The starting design is an antibody Fv modelled against an HTH cro/C1-type domain-containing protein from the Microgenomates group.

Target sequence: MGSQQQFGQNIKSARNKTGLTQQQIADKAKMHVNYYARIERGGENPSYEALEKIVKALGIKSSEVLPF

Starting design: VH: EVQLQESGAELMKPGASVKISCKATGYTFTQYDMEWIKQRPGHSLEWIGEIWLEEGTAYYNEKVKGKVTFTADASSNTAYMQLSSLTSEDSAVYYCARPLTGGAYWGQGTTLTVSS VL: DIELTQSPATLSVTPGDSVSLSCRASQSVDNNLHWYQQKSHESPRLLIKYVNKLNSGIPSRFSGSGSGTDFTLSINSVETEDFGVYFCQQGIDQSITFGGGTKLDIK

Predicted starting complex, target first:
């Protein structure tokens, strides 16, 4: 499993712990749900700005989702 | 070696349906999404959509809603794209591809010609 | 959809020239901007991902820059194998979209 796929899995796991849907997290992070869902699947490598929006929406730190 | 091998060229009449295949080798089939891209002669690339092979969920470009259906057969490592109600606007080369985060491997393209 | 406008449509150069190709997005795509090369009768080849990250096996004479809405692909000292069509692509929105392409021709 590549690092992008592991990163996406970590984000998905964090979201599952919140109980929020992909749509709800995408709305909080101010991004399109298709783009967000692609990130969870390892299909996108988000910028630092996008990562910040995601971790803030999830209520976590980036260290909880970065695989390195 | 990662390879995506598409089915051969198709000559179809208006109103028909066609199913284009994309056989994946050299990796675990469900590890990556499969993208589908259209290119009409002399035109740019148009994203048709993608299928999340692990769960079988398809995401379509709104412009092709109702025209296209993605399926897959994990036992044969093959993804499929079906186009229905063919018109001359469907004449194009169709590519399957792994996402850029998966190394951006592309099939060789399937030429579809729709002619009366 | 996010529209990507590439300019110029065609660029005629002599091998050895250095060139820049422009891609402008109708709204911010953050860093989600990628470049492909397509030669006649071939599948597209990924050159650069996420603005400036060279894909594996791509010569270092290719480079990318830009952010937000304005992006540039640069080729330092064009070689004969570089002629073809270049497309930019974004994937930050509901749909993935490509630019209209820039054709790099021999002068």
């Amino acid at each position: 499993m590549g690092s992008q796929q592991q990163f996406g899995q970590n984000i998905k796991s964090a979201r599952n712990k919140t109980g929020l849907t992909q749509q709800q997290i995408a709305d909080k992070a101010k991004m399109h749900v298709n783009y967000y869902a692609r990130i969870e699947r390892g299909g996108e490598n988000p910028s630092y700005e996008a990562l910040e929006k995601i971790v803030k929406a999830l209520g976590i730190k980036s260290s909880e989702v970065l695989p390195f | 070696e990662v390879q995506l091998q598409e089915s051969g060229a198709e000559l179809m009449k208006p109103g028909a349906s066609v199913k284009i295949s994309c056989k994946a080798t050299g990796y675990t089939f469900t590890q990556y999404d499969m993208e589908w891209i259209k290119q009409r002669p002399g035109h740019s690339l148009e994203w048709i959509g993608e299928i999340w092979l692990e769960e079988g969920t398809a995401y379509y470009n709104e412009k092709v809603k109702g025209k296209v259906t993605f399926t897959a057969d994990a036992s044969s490592n093959t993804a499929y794209m079906q186009l229905s109600s063919l018109t001359s606007e469907d004449s194009a080369v169709y590519y399957c591809a792994r996402p850029l985060t998966g190394g951006a491997y592309w099939g060789q393209g399937t030429t579809l010609t729709v002619s009366s | 959809d996010i529209e990507l406008t590439q300019s110029p449509a065609t660029l005629s150069v002599t091998p050895g020239d250095s060139v820049s190709l422009s891609c402008r997005a109708s709204q911010s795509v953050d860093n989600n901007l990628h470049w492909y090369q397509q030669k006649s009768h071939e599948s597209p080849r990924l050159l650069i991902k996420y603005v400036n990250k060279l894909n594996s096996g791509i010569p270092s004479r290719f480079s990318g820059s830009g952010s937000g809405t304005d992006f540039t692909l640069s080729i330092n000292s064009v070689e004969t194998e570089d002629f073809g069509v270049y497309f930019c692509q974004q994937g930050i929105d509901q749909s993935i979209t490509f630019g209209g392409g820039t054709k790099l021709d021999i002068k």

Residues are numbered sequentially along each chain. The prefixes H: and L: mark the binder's heavy and light chains, and residues without a prefix belong to the target. All structures and effects on binding described here are inferred by computation, not observed in experiments.

The Fv sits over a target helix bearing N34, Y35, R38 and R41, and over the loop that follows it. The heavy chain surrounds R41: H:D33 and H:E50 form salt bridges to it, H:W52 and H:Y59 lie against it, and H:E50 also pairs with R38. H:Q31 reaches Q5, while H:T101 rests on Q4, G43 and E44. On the light chain, L:N32, L:Y50 and L:D30 hydrogen-bond to the loop at E44, N45 and S47, and CDR-L3 runs along H32, N34, Y35 and R38. Each new design is compared with the template, meaning the best design so far.

The first design makes the substitution L:Y50->Q in CDR-L2, and the modelled interface deteriorates. The tyrosine hydrogen-bonds to E44 and to the backbone of N45 while lying against N45. With glutamine, no reliable pose emerges. Glutamine can also form hydrogen bonds, so the loop probably favors the reach and flat surface of the tyrosine ring. The starting design remains the template.

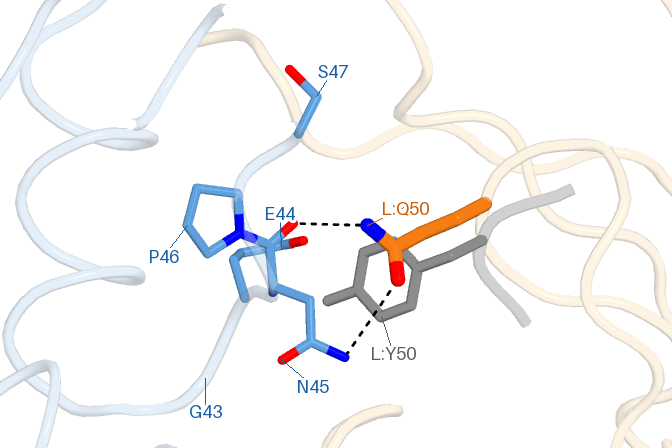
L:Y50->Q beside E44, N45 and S47, with the old side chain in gray, the new one in orange and target residues in blue. Throughout, dashed lines are the polar contacts of just the one model drawn; the text goes by what most predictions agree on, which may be fewer bonds.

Pairing L:D30->Y with L:Q94->Y scores below the template. L:D30 hydrogen-bonds to S47, although it lies near the like charge of E49, and L:Q94 bonds to N34 through its backbone. The variant cannot be placed with confidence. Two bulky rings may fit these polar edges poorly, but their effects cannot be separated, and neither is kept.

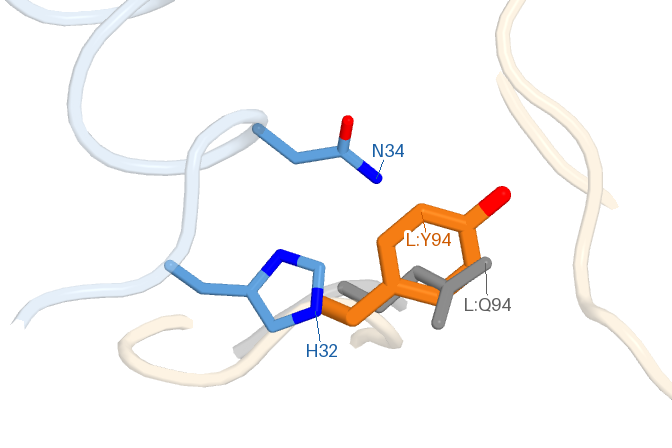
L:Q94->Y with H32 and N34.

The combination of H:W52->L, H:E55->L and L:I92->T is computed to be strongly unfavorable. In the template, H:W52 lies against R41, H:E55 only grazes K12, and L:I92 rests on Y35. The variant's pose is uncertain, but it gives up an aromatic face next to an arginine and a hydrophobic partner for a tyrosine. Either loss could matter, and the template stands.

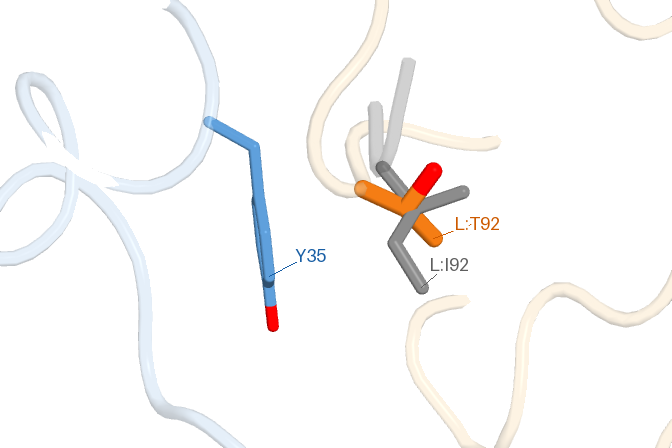
L:I92->T beside Y35, with the variant laid onto the earlier design's pose.

With H:E55->Y, L:N31->I and L:N32->F, the design scores far below the template and has no dependable pose. H:E55 and L:N31 make only glancing contact with K12 and S47, whereas L:N32 hydrogen-bonds to E44. Phenylalanine cannot supply that bond and would put a nonpolar ring beside a carboxylate. This is a plausible cost, though the other substitutions may contribute. All three are dropped.

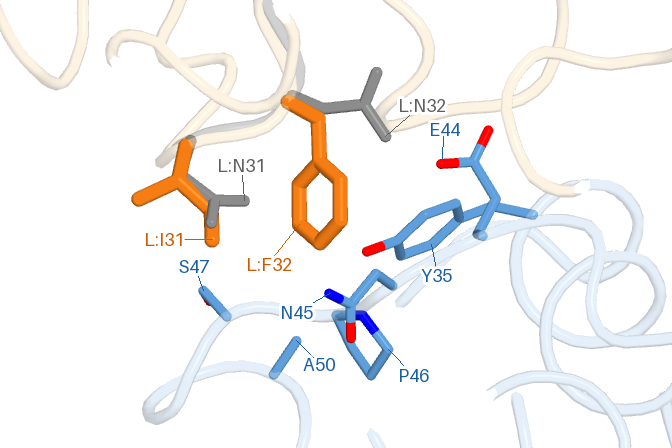
L:N32->F and L:N31->I near E44, N45 and S47, with the variant laid onto the earlier design's pose.

Under H:W52->Y and H:A58->T, both in CDR-H2, the modelled interface improves. Tyrosine lies against R41 as tryptophan did, preserving the kind of aromatic surface that suits arginine's flat, charged group. H:58 has no lasting contact with the target as either alanine or threonine. These contacts do not explain the gain, and neither substitution can be credited alone. Both enter the template.

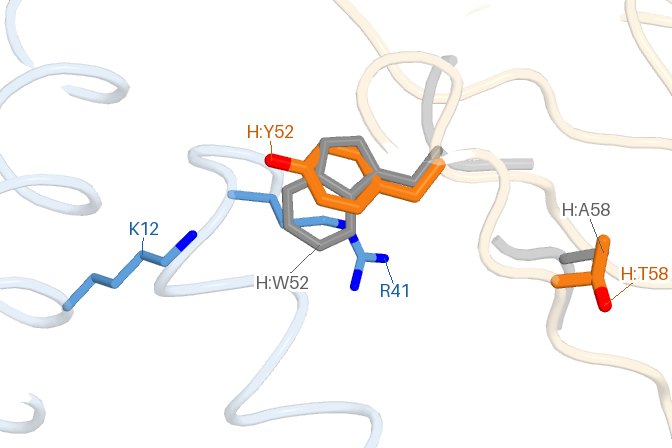
H:W52->Y and H:A58->T, shown with K12 and R41.

Adding H:Q31->A and L:D93->Q makes the modelled interface deteriorate sharply. H:Q31 in this template bonds to Q5 through both backbone and side chain, while alanine hardly reaches it. Glutamine at L:93 keeps the aspartate's hydrogen bond and packing with H32. Elsewhere, H:T101 slips off Q4 and L:N31 off S47. The visible losses point toward the alanine, without isolating it, and the pair is discarded.

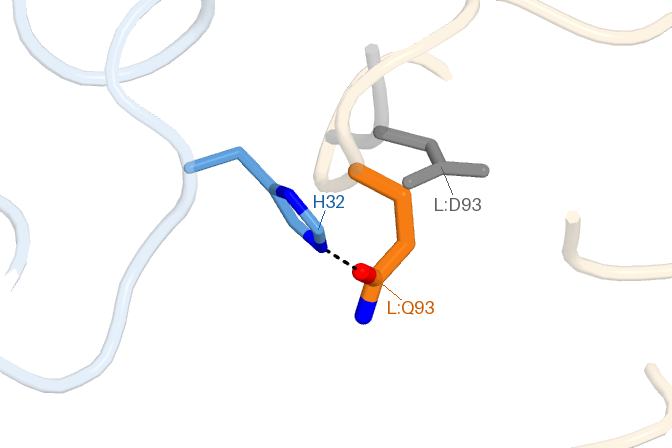
L:D93->Q next to H32.

L:D93->G on its own is computed to be strongly favorable. The aspartate's hydrogen bond and packing with H32 disappear, and glycine only brushes H32 and N34, so the direct contacts do not account for the result. Glycine may let CDR-L3 adopt a more comfortable backbone shape, or spare the cost of partly burying a polar side chain. A modelled hydrogen bond is evidently not always worth keeping. This design becomes the template.

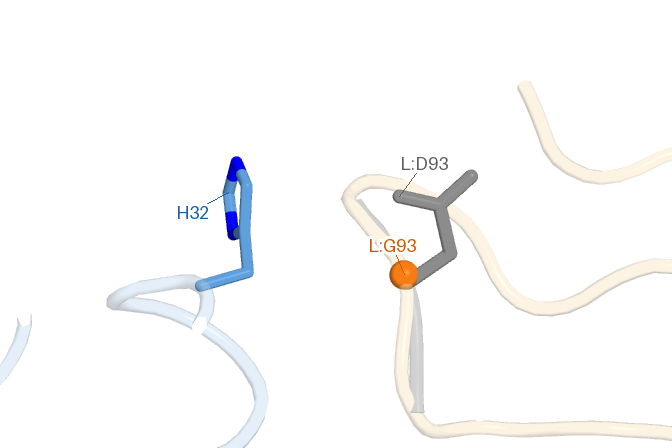
L:D93->G next to H32.

The design carrying L:N31->L and L:I92->V scores well below the new template. The asparagine sits against S47, but leucine makes little contact there. Valine still meets Y35, with one carbon fewer than isoleucine. A poorer match to the polar serine, thinner coverage of the tyrosine, or both could be responsible. Neither substitution is retained.

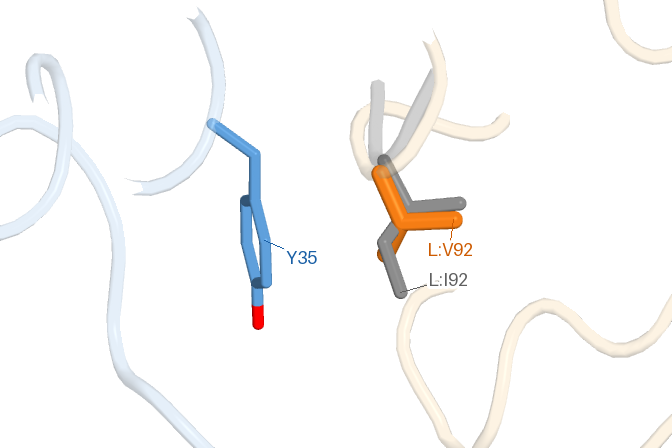
L:I92->V against Y35.

Together, L:N31->H, L:Y50->L and L:I96->W are computed to be highly unfavorable, and the pose becomes uncertain. The original residues lie against S47, N45 and R38, respectively. Leucine cannot make the hydrogen bonds of L:Y50 to E44 and N45, which fits the earlier glutamine result, and tryptophan may crowd R38. The share of each is unknown, and the template is unchanged.

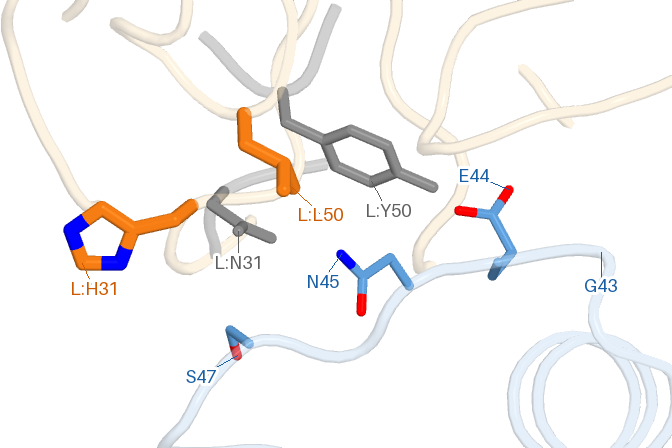
L:Y50->L and L:N31->H beside E44, N45 and S47.

Introducing H:E50->D, H:Y59->F and L:D30->L leaves the design far below the template. Aspartate keeps the charge at H:50 but is shorter, and the salt bridges to R38 and R41 fade to marginal contact. Phenylalanine at H:59 lacks the hydroxyl that bonded to R41 and lies against N34 and A37 instead. L:L30 trades the hydrogen bond to S47 for packing on E49. Even conservative changes seem to disturb the geometry around the arginines, and the set is not adopted.

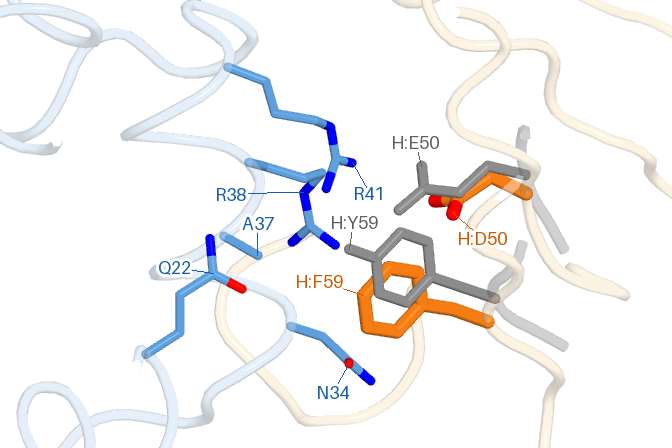
H:Y59->F and H:E50->D near N34, A37, R38 and R41.

When L:N31->S is joined with L:Q94->T, the modelled interface deteriorates markedly. Serine scarcely reaches S47, on which the asparagine rested. Threonine keeps the backbone bond to N34 and replaces packing on H32 with a hydrogen bond. As in the L:N31->L design, a poor result accompanies weakened contact with S47, though a second substitution again clouds the cause. The template stays.

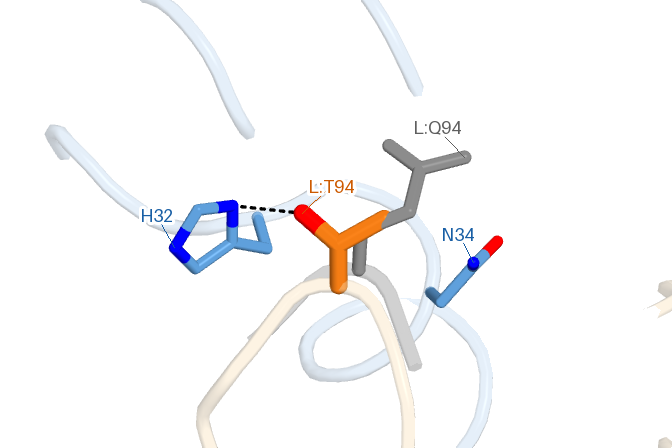
L:Q94->T with H32 and N34.

H:D33->Y, H:E50->R and H:E55->Q together score far below the template, with no trustworthy pose. Each removes an acid from a salt bridge: H:D33 pairs with R41, H:E50 with R38 and R41, and H:E55, in this template, with K12. The new arginine also brings positive charge toward the target's arginines. Lost charge complementarity is the likely explanation, and the acids are kept.

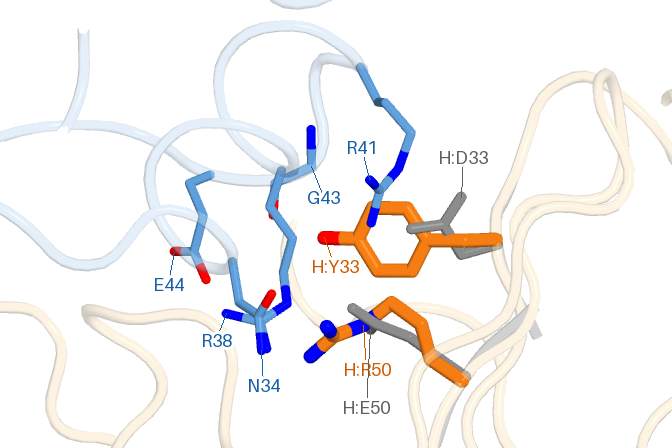
H:D33->Y and H:E50->R near R38 and R41, with the variant laid onto the earlier design's pose.

The single substitution H:T101->G in CDR-H3 is computed to be unfavorable. Threonine in this template hydrogen-bonds to the backbone of G43 and nestles against G43 and E44. Glycine makes a backbone-to-backbone bond with G43 but loses the packing. A small side chain appears useful for filling the space beside this loop, and threonine stays.

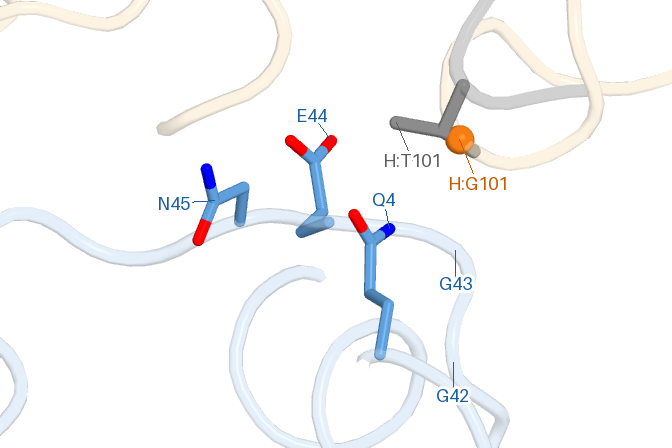
H:T101->G beside G42, G43 and E44.

Combining H:T101->G with H:P99->A and L:Q94->E scores about level with the template. H:99 has no persistent target contact before or after, and the glycine now has none either. Glutamate at L:94 keeps the glutamine's packing on H32 and backbone bond to N34. H:Y59 loses its hydrogen bond to R41 and gains contact with N34. The added substitutions seem to offset the cost of glycine, but the contacts do not show how. The template is not replaced.

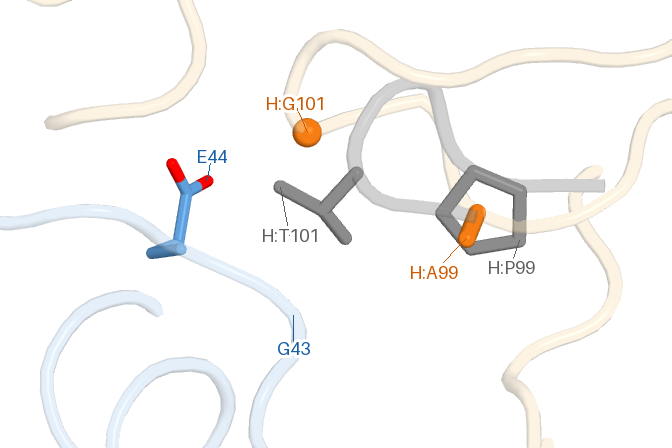
H:T101->G and H:P99->A near G43 and E44, with the old binder laid onto the new pose.

With H:D33->Y, H:E50->Q and H:Y59->L, the modelled interface deteriorates severely and no convincing pose is found. The template's salt bridges to R38 and R41 depend on the two acids, and H:Y59 offers R41 a ring and a hydroxyl. The replacements provide neither negative charge nor that hydroxyl's position. Because this design fares poorly without adding a positive charge, simply stripping the arginines of their partners appears costly. None of it carries forward.

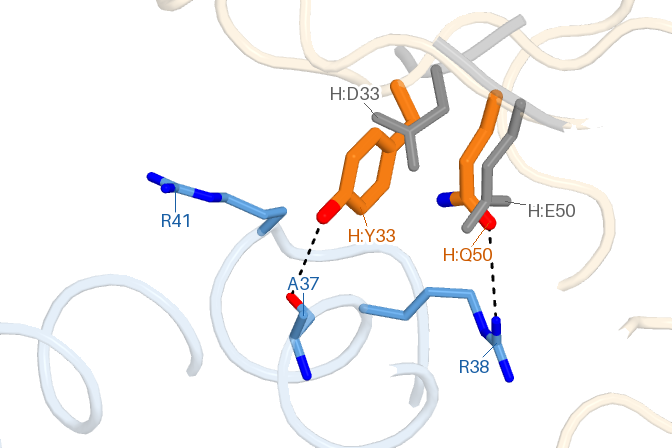
H:D33->Y and H:E50->Q near A37, R38 and R41.

The CDR-L3 substitutions L:G91->R, L:I92->F and L:Q94->E score above the template. Arginine preserves the glycine's backbone bond to R38 and adds packing and a salt bridge with E44, although it also comes near the like charge of R38. Phenylalanine takes over the contact with Y35, and glutamate maintains those with H32 and N34. H:T101 loses its hydrogen bond to G43. The new salt bridge is an appealing explanation, but no design tests it alone. All three join the template.

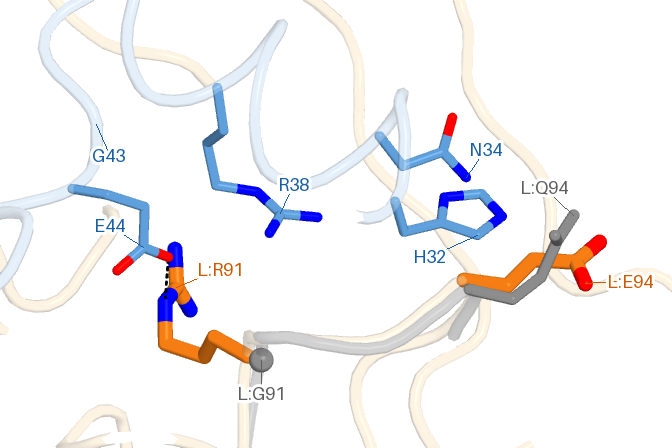
L:G91->R and L:Q94->E with H32, N34, R38 and E44.

L:I96->R is computed to be very unfavorable. Isoleucine gives R38 an uncharged surface to rest on, while arginine keeps the contact but sets positive charge against positive charge. H:Y59 also leaves R41 for N34, and H:Q31 loses its backbone bond to Q5. Unlike L:R91, this arginine finds no acidic partner on the target, so repulsion probably unsettles the wider interface. Isoleucine is retained.

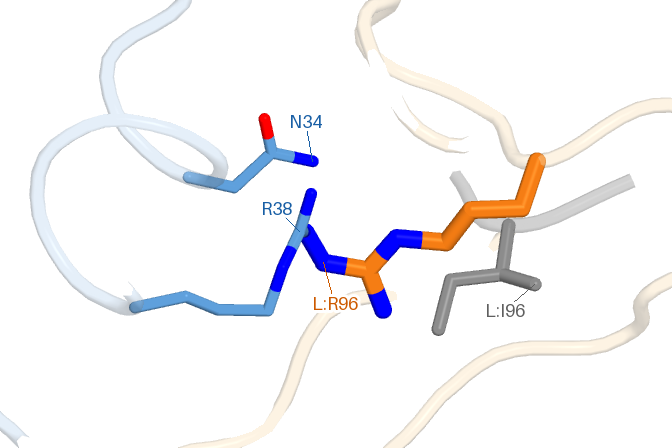
L:I96->R near N34 and R38.

The best design overall carries H:W52->Y, H:A58->T, L:G91->R, L:I92->F, L:D93->G and L:Q94->E. It scores far above the starting design, and its interface is predicted with confidence.

Final design: VH: EVQLQESGAELMKPGASVKISCKATGYTFTQYDMEWIKQRPGHSLEWIGEIYLEEGTTYYNEKVKGKVTFTADASSNTAYMQLSSLTSEDSAVYYCARPLTGGAYWGQGTTLTVSS VL: DIELTQSPATLSVTPGDSVSLSCRASQSVDNNLHWYQQKSHESPRLLIKYVNKLNSGIPSRFSGSGSGTDFTLSINSVETEDFGVYFCQQRFGESITFGGGTKLDIK

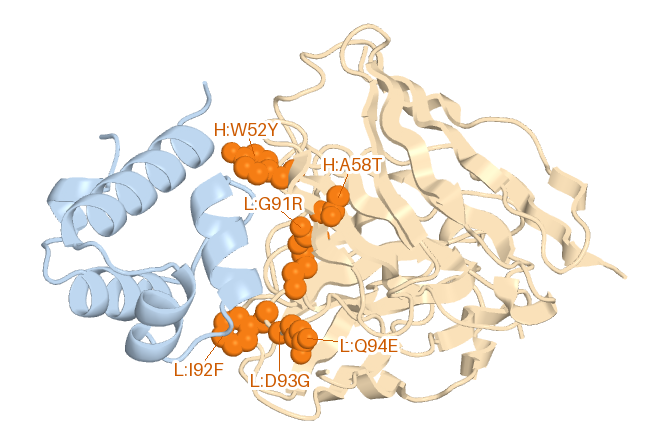
The whole final complex, with the target in pale blue, the binder in pale orange and side chains that differ from the start as orange spheres.

For this target, the predictions favor an acidic and aromatic site around R38 and R41: aspartate at H:33, the longer glutamate at H:50, tyrosines at H:52 and H:59, and uncharged isoleucine at L:96. Along the loop from G43 to S47, they favor tyrosine at L:50, asparagines at L:31 and L:32, and threonine at H:101, with an arginine at L:91 able to reach E44. CDR-L3 does best with a sizeable hydrophobic residue at L:92 against Y35, glycine at L:93, and glutamine or glutamate at L:94. At the margins, H:Q31, H:E55 and L:D30 supply polar partners for Q5, K12 and S47.

The evidence is most direct for L:50, L:93, L:96 and H:101, which are each tested alone; the other preferences rest on combined substitutions. The predictions argue against removing or shortening the acids that face the arginines, placing an unpaired positive charge beside R38, and exchanging the loop's polar partners for purely hydrophobic side chains.